Side-chain substitutions in a minibinder against a plant TIR domain

The surface this binder covers lies on a TIR domain-containing protein from rosids. At its center is a loop that offers exposed backbone and several phenylalanines. Around the loop are a short stretch of strand and helices bearing a tyrosine and a mix of polar and charged side chains. All structures and binding outcomes described here come from a model, and none is measured.

Target sequence: MTPPSIKYDVFLSFRGEDTRNNFTSHLHKALIDKQIETFFDHNINKGDEITPALRKAIEESRISVVIFSEHYASSTWCLDELVHILECMKHYTQKVIPVFHNIDPSVIRNRTGVIADAFKKHEYRYKDSVDQVQRWKDALKEAANLAGFFSSFSKCESEIIQQIVEYILKILNDRSPSDNSNLVGTESKIK

Starting binder, 63 residues: QEYRFLTEAEAEQYGEIYALMMLFSSEEKQQRNKKIMREEYKKLGVKESEVEAIAEKIKKELQ

A model of the two together, with the target as the first chain:
Amino acid sequence: MTPPSIKYDVFLSFRGEDTRNNFTSHLHKALIDKQIETFFDHNINKGDEITPALRKAIEESRISVVIFSEHYASSTWCLDELVHILECMKHYTQKVIPVFHNIDPSVIRNRTGVIADAFKKHEYRYKDSVDQVQRWKDALKEAANLAGFFSSFSKCESEIIQQIVEYILKILNDRSPSDNSNLVGTESKIK
Amino acid sequence: QEYRFLTEAEAEQYGEIYALMMLFSSEEKQQRNKKIMREEYKKLGVKESEVEAIAEKIKKELQ
């Protein structure tokens, strides 16, 4: 098995219903403005399972940003993304940054409130796939224990977005694949 | 109750994010963020004092 080639700096995992036209679009624009190659818009695909192309895009990303929101766990597509993102974190050198958008991390970790309601439905619909439902539960708990950003109840959404982008830039600069590049250390020497 | 142990990578990530949200923000925002982070870290079993110590080292290294 060959190591994945990198095509994206950032993969955005989010529930479009909650954040596509507000927080996530603003974060996406801020990333693009900094020339950060970002995978966005995968929510157009509404199949039952995530596709091999989507799995490959996750694998080919340096960083996955997971934007948790009220209805994130209602989407088995999002849950399947999260499972694969965490697998990539453990088996490759990828970083995962959770963003808790208007949702308490403990609600996600312990699956309370709206998350509990979502899992009652999943347990019923997937009662013949108990292992799959358990994988979704474990993924939420694991992700909620990662260090992340809290984007809740703040008029300064743009500041949180700037902080996320600054952290991403630090990660990308610390892991620059151009350490042996003729351009990085000699930008003033154009040849 | 009990605090979970952080790996080196987890501690680094917590420290970096804490510094961005707590130590490089204005005083007004630091106060707001401190309340949020303290409550959330307690729920996660993460010892804030350890994360703050790491974040302070990061802040000093950047100045």

In the starting design, binder helix 1 lies across target residues Ala147 to Phe149 and Tyr167, while helix 2 covers target Phe150 and reaches toward Asp104. Each variant makes one substitution in the parent, meaning the best design so far, and is compared with that parent.

1. Predicted binding to the target under Leu62 to Trp is greatly improved. Leu62, near the end of binder helix 3, has no lasting contact with the target, whereas the tryptophan rests against target Lys170. The broad indole ring probably reaches the long hydrocarbon stem of the lysine where leucine falls short. Elsewhere, binder Met21 and Ile36 come away from target Phe150, and the backbone of binder Leu20 loses its hydrogen bond to target Gln163, so a design can improve while giving up some contacts. This variant becomes the parent.

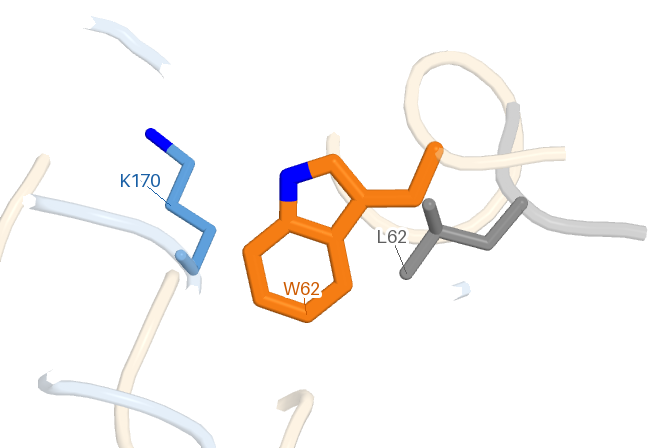
Leu62 to Trp beside target Lys170, with the old side chain in gray, the new one in orange and the target in blue. Dashes in these pictures mark polar contacts in a single prediction; only those that persist from model to model count as bonds in the text.

2. The binder is modified through Gln13 to Phe, and its predicted affinity falls sharply. Gln13, in helix 1, hydrogen-bonds to the backbone of target Val96 and Ala147 and also lies against Ala147. With phenylalanine, the model cannot place the binder reliably. A phenyl ring has no polar group to offer those backbone atoms, which is a plausible cause of the loss. The parent keeps Gln13.

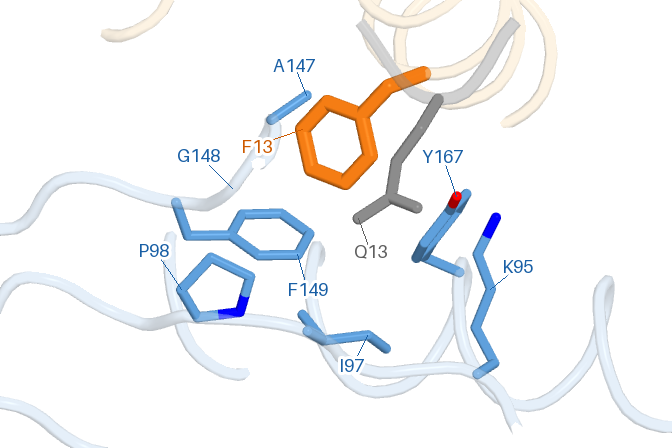
Gln13 to Phe, with target residues including Lys95, Ile97, Ala147 and Tyr167.

3. By the model's estimate, Leu20 to Gln appears to compromise binding severely. In the parent, this helix 1 leucine sits against target Glu166 and Tyr167. The glutamine variant has no dependable bound arrangement. The likely difficulty is that a polar amide pays for leaving water and gains little beside the tyrosine ring, where a hydrocarbon side chain is comfortable. Leu20 stays.

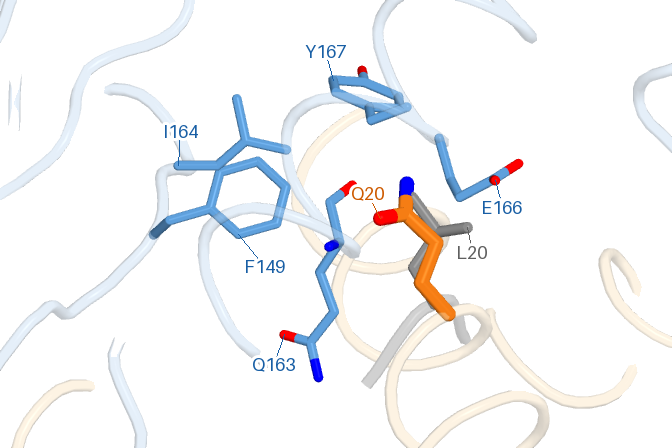
Leu20 to Gln, overlaid on the parent's pose, near target Phe149, Gln163, Glu166 and Tyr167.

4. Tyr14 to Val on the binder: computed binding is far down against the parent. From helix 1, Tyr14 hydrogen-bonds to the backbone of target Asn145 and leans on Ala147. Valine keeps the Ala147 contact but loses the hydrogen bond. Nonpolar contact alone therefore seems insufficient, although this substitution cannot separate the value of the hydroxyl from that of the ring carrying it. Tyr14 is retained.

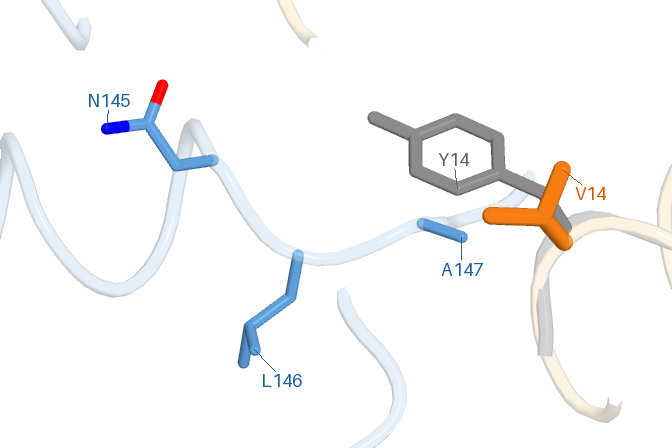
Tyr14 to Val beside target Asn145, Leu146 and Ala147.

5. The outcome of Glu10 to His is a large predicted loss of binding. Glu10, in helix 1, only grazes target Asn145, yet the histidine variant cannot be positioned with any certainty. The contacts do not explain this result. The glutamate may support the binder's own structure, or the ring may fit poorly, but both ideas are conjecture. The parent is unchanged.

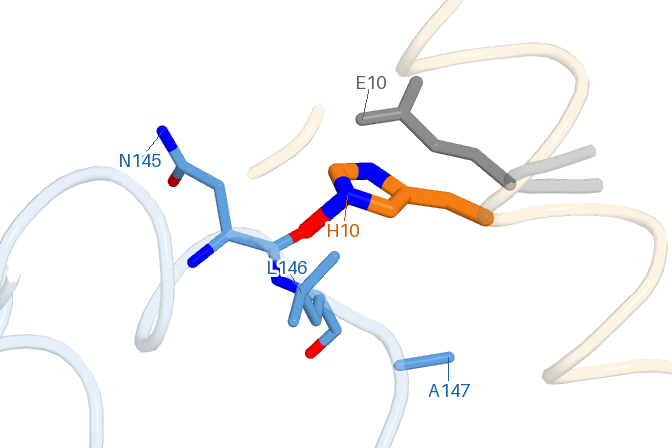
Glu10 to His, shown with target Asn145, Leu146 and Ala147.

6. Modelled binding under Arg4 to Ser is badly impaired. Arg4 lies in a loop near the binder's amino terminus, where it presses against target Asn145 and hydrogen-bonds to its backbone. The serine variant yields no trustworthy complex. Serine can also donate a hydrogen bond, but it is probably much too short to span the same distance. Arg4 remains.

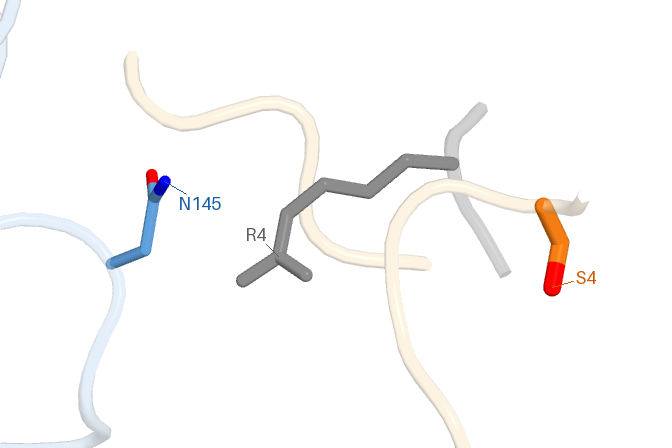
Arg4 to Ser, superimposed on the parent's pose, next to target Asn145.

7. The binder is altered through Gln13 to Met, and its expected affinity drops steeply. Methionine is flexible and close to glutamine in size, but it cannot reproduce the amide's hydrogen bonds to the backbone of target Val96 and Ala147. The binder's placement again becomes uncertain. Read alongside the phenylalanine variant, this points to missing polar bonds more than to excess bulk. The substitution is dropped.

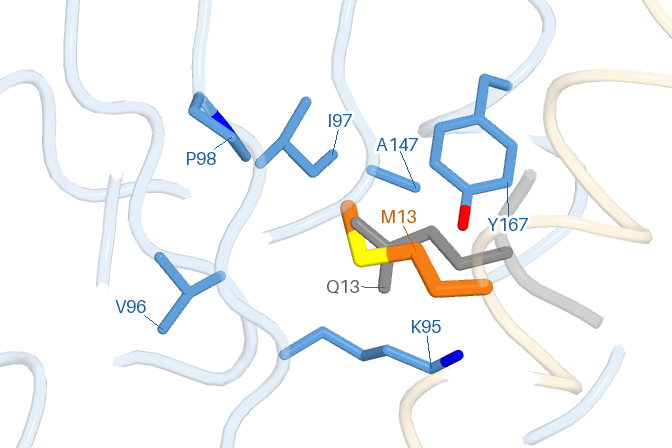
Gln13 to Met among target Lys95 to Pro98, Ala147 and Tyr167.

8. According to the calculation, Ser25 to Asp appears to weaken binding greatly. Ser25, in the loop between binder helices 1 and 2, hydrogen-bonds to target Gln163. No convincing bound structure emerges with aspartate. The substitution replaces a small hydroxyl with a carboxylate that cannot donate a hydrogen bond, and it puts negative charge near target Glu159. Either effect could contribute, and the parent keeps Ser25.

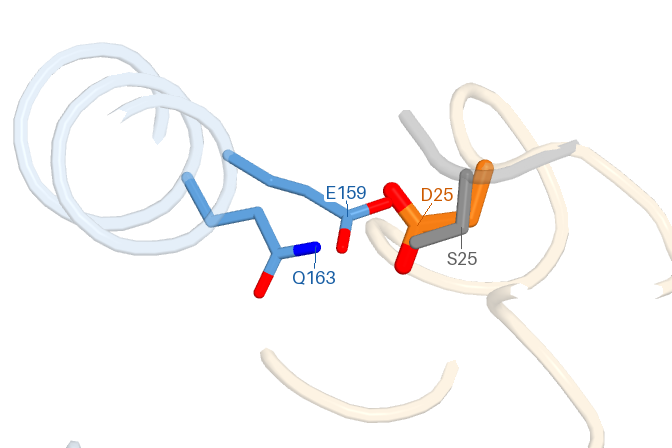
Ser25 to Asp, laid over the parent's pose, with target Glu159 and Gln163.

9. Arg32 to Glu on the binder: predicted binding is up against the parent. Arg32, in helix 2, merely brushes target Ser154, and the glutamate makes no persistent contact in this variant, so direct contacts do not account for the gain. Electrostatics may, because charges act at a distance and the next target residue, Lys155, should prefer an acidic neighbor to a basic one. Glu32 is carried forward with Trp62 in the new parent.

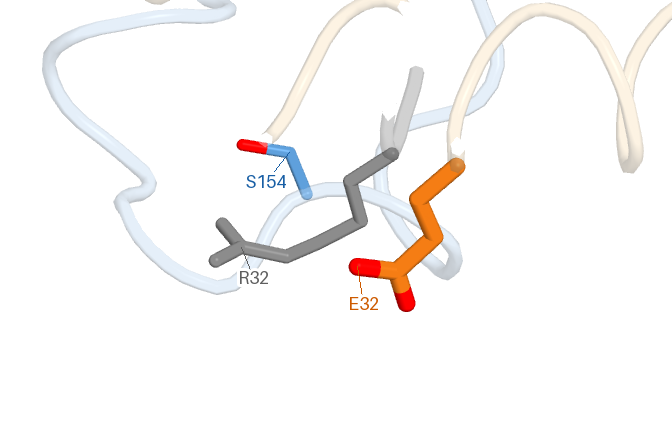
Arg32 to Glu near target Ser154.

10. The outcome of Lys43 to Gln is no real change in computed binding. Lys43, in helix 2, forms a salt bridge with target Asp104 and rests on Ser106. Glutamine gives up the bridge and only skims target Ser106 and Arg109, while a new salt bridge appears between binder Glu12 and target Lys170. The original pair may be worth little, as is common for salt bridges exposed to water, or the new pair may offset its loss. The parent retains Lys43.

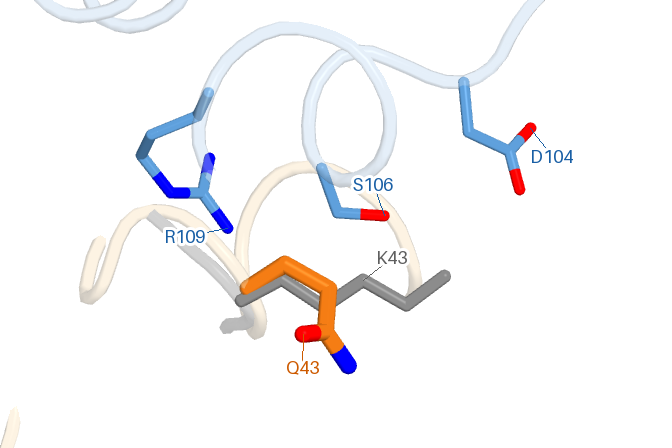
Lys43 to Gln, with target Asp104, Ser106 and Arg109.

11. Predicted binding under Gln13 to Leu is strongly impaired. In the current parent's model, Gln13 makes only glancing contact with target Ala147 and Tyr167, and the leucine variant has no well-defined position on the target. Those contacts alone do not explain so large a loss. However, phenylalanine, methionine and leucine differ in shape and all fare poorly, which suggests that the hydrogen bonding seen earlier still matters. Gln13 stays.

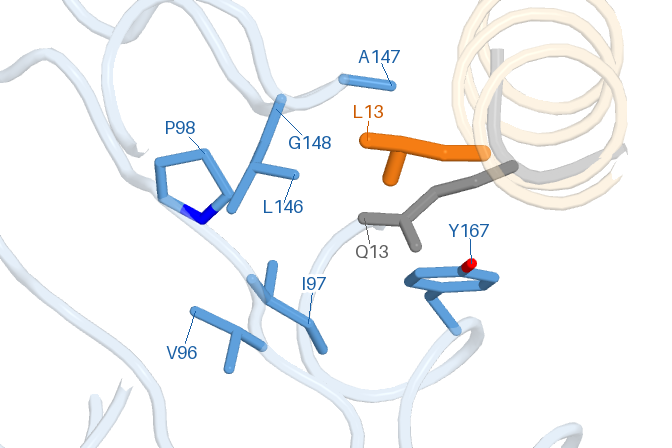
Gln13 to Leu, overlaid on the parent's pose, with target residues including Val96, Ala147 and Tyr167.

12. The binder is changed through Leu44 to Asn, and its modelled affinity rises. Leu44, in helix 2, lies against target Arg109. Asparagine preserves that contact and adds a hydrogen bond to the arginine, so its amide seems the better match for this charged patch. Elsewhere, binder Arg4 gains contact with target Asn145, binder Glu16 forms a salt bridge with target Lys95, and binder Leu20 settles against target Phe149. These shifts may share in the gain. Asn44 joins Glu32 and Trp62 in the new parent.

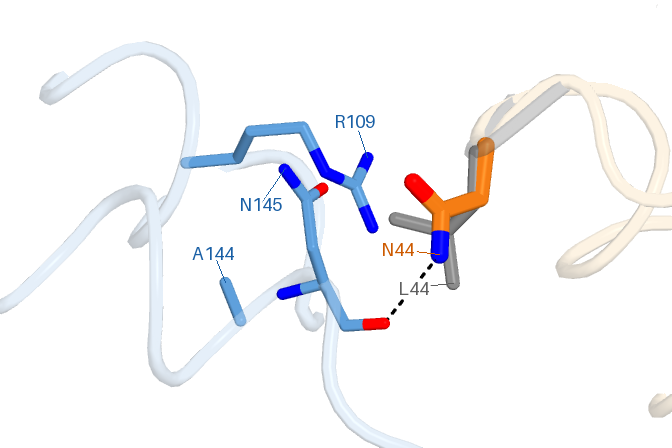
Leu44 to Asn beside target Arg109, Ala144 and Asn145.

13. In the prediction, Arg4 to Tyr appears to compromise binding heavily. The parent's arginine lies along target Asn145 and bonds to its backbone, but with tyrosine the model finds no reliable way to seat the binder. Tyrosine is large and can donate a hydrogen bond, so those properties are apparently not enough. Arginine's flexible reach or its positive charge may be needed. The parent stands.

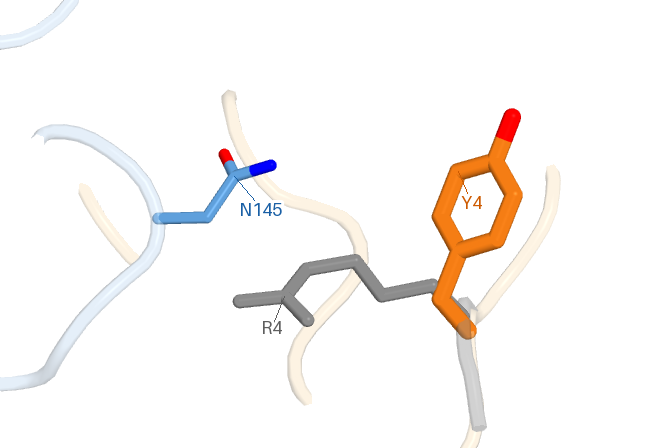
Arg4 to Tyr, placed on the parent's pose, beside target Asn145.

14. Arg4 to Glu on the binder: expected binding is far below the parent's. Glutamate reverses the charge and cannot replace arginine as a donor to the backbone of target Asn145. The bound structure is left unresolved, even though target Lys141 is nearby as a possible partner for an acid. With small, aromatic and acidic replacements all disfavored, the position seems to call for a long, positively charged donor. Arg4 is kept.

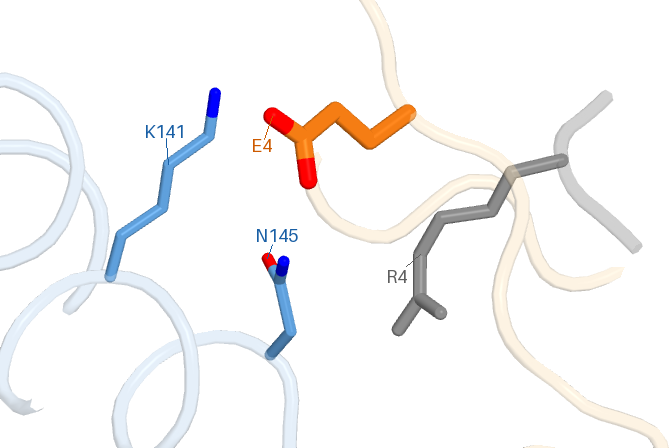
Arg4 to Glu, superimposed on the parent's pose, with target Lys141 and Asn145.

15. The outcome of Ile36 to Trp is a loss of predicted binding. Ile36, in helix 2, fits against target Phe153. Tryptophan loses this contact and only lightly meets target Ser152 and Ser154. Binder Arg4 also loses its packing against target Asn145, as does binder Leu20 against target Phe149. The indole is probably too bulky for the spot and nudges the binder out of register. Ile36 remains.

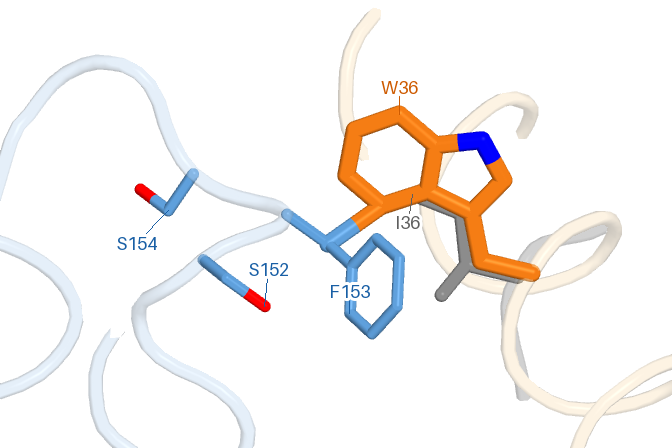
Ile36 to Trp next to target Ser152, Phe153 and Ser154.

16. Computed binding under Leu20 to Phe is impaired. Leucine contacts target Phe149 and Tyr167, whereas phenylalanine leaves Phe149 and lies against target Glu166, Tyr167 and Lys170. Binder Gln13 also loses contact with Tyr167. There are additions as well: binder Glu16 pairs with target Lys170, binder Met21 meets target Phe153, and the backbone of binder Phe24 bonds to target Gln163. They evidently do not compensate. Together with the glutamine variant, this suggests that the site prefers a nonpolar side chain of moderate size. The parent keeps Leu20.

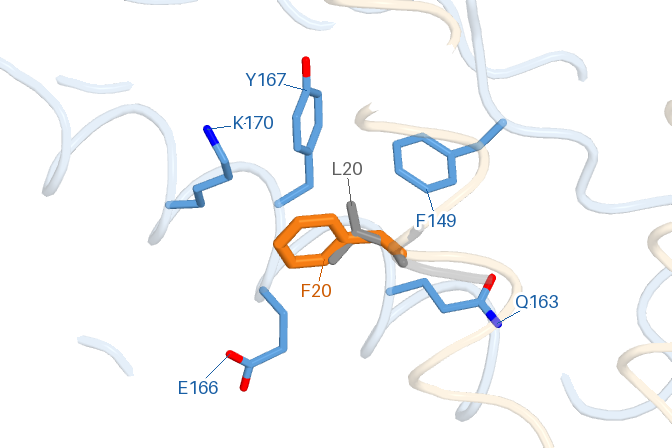
Leu20 to Phe among target Phe149, Gln163, Glu166, Tyr167 and Lys170.

17. The binder is modified through Met21 to Pro, and its predicted affinity falls a long way. Met21 has only marginal contact with target Gln163, yet the proline variant gives no credible placement. The cause probably lies in the binder's backbone. Proline lacks the amide hydrogen that a helix uses for its internal bonds, and it could distort helix 1, which carries much of the interface. The substitution is not kept.

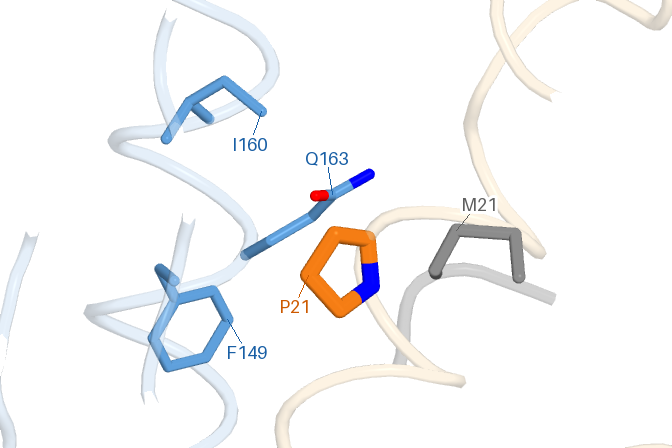
Met21 to Pro, with target Phe149, Ile160 and Gln163.

The best design overall is variant 12, which combines Arg32 to Glu, Leu44 to Asn and Leu62 to Trp. It is predicted to bind far better than the starting design, and its interface is modelled with confidence.

Final binder: QEYRFLTEAEAEQYGEIYALMMLFSSEEKQQENKKIMREEYKKNGVKESEVEAIAEKIKKEWQ

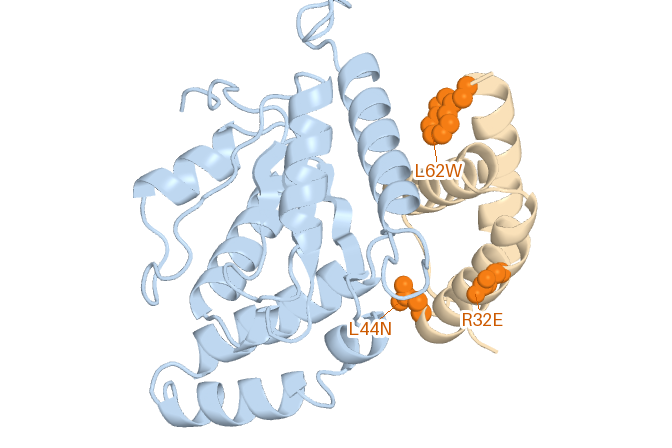
The whole final complex, with the target in pale blue, the binder in pale orange and the side chains that differ from the start as orange spheres.

Against this target, the predictions favor a binder that hydrogen-bonds to exposed backbone. Binder Arg4 and Tyr14 do so at target Asn145, and binder Gln13 at target Val96 and Ala147. A small hydroxyl at binder position 25 suits target Gln163. Alongside these polar anchors, medium-sized nonpolar side chains cover the target's aromatic rings: binder Leu20 on Phe149 and Tyr167, and binder Ile36 on Phe153. Binder Ile17 and Met37 make similar contacts, although no variant tests them.

Around the edge, the predictions favor side chains that complement the target's basic residues. Binder Trp62 lies against target Lys170, binder Asn44 bonds to target Arg109, and binder Glu32 forms a salt bridge with target Lys155 in the final model. Binder position 43 accepts either lysine or glutamine. The binder changes that the predictions disfavor are nonpolar residues at 13, replacement of Arg4, valine at 14, a polar side chain at 20, aromatic bulk at 20 or 36, an acid at 25, histidine at 10 and proline at 21 in helix 1.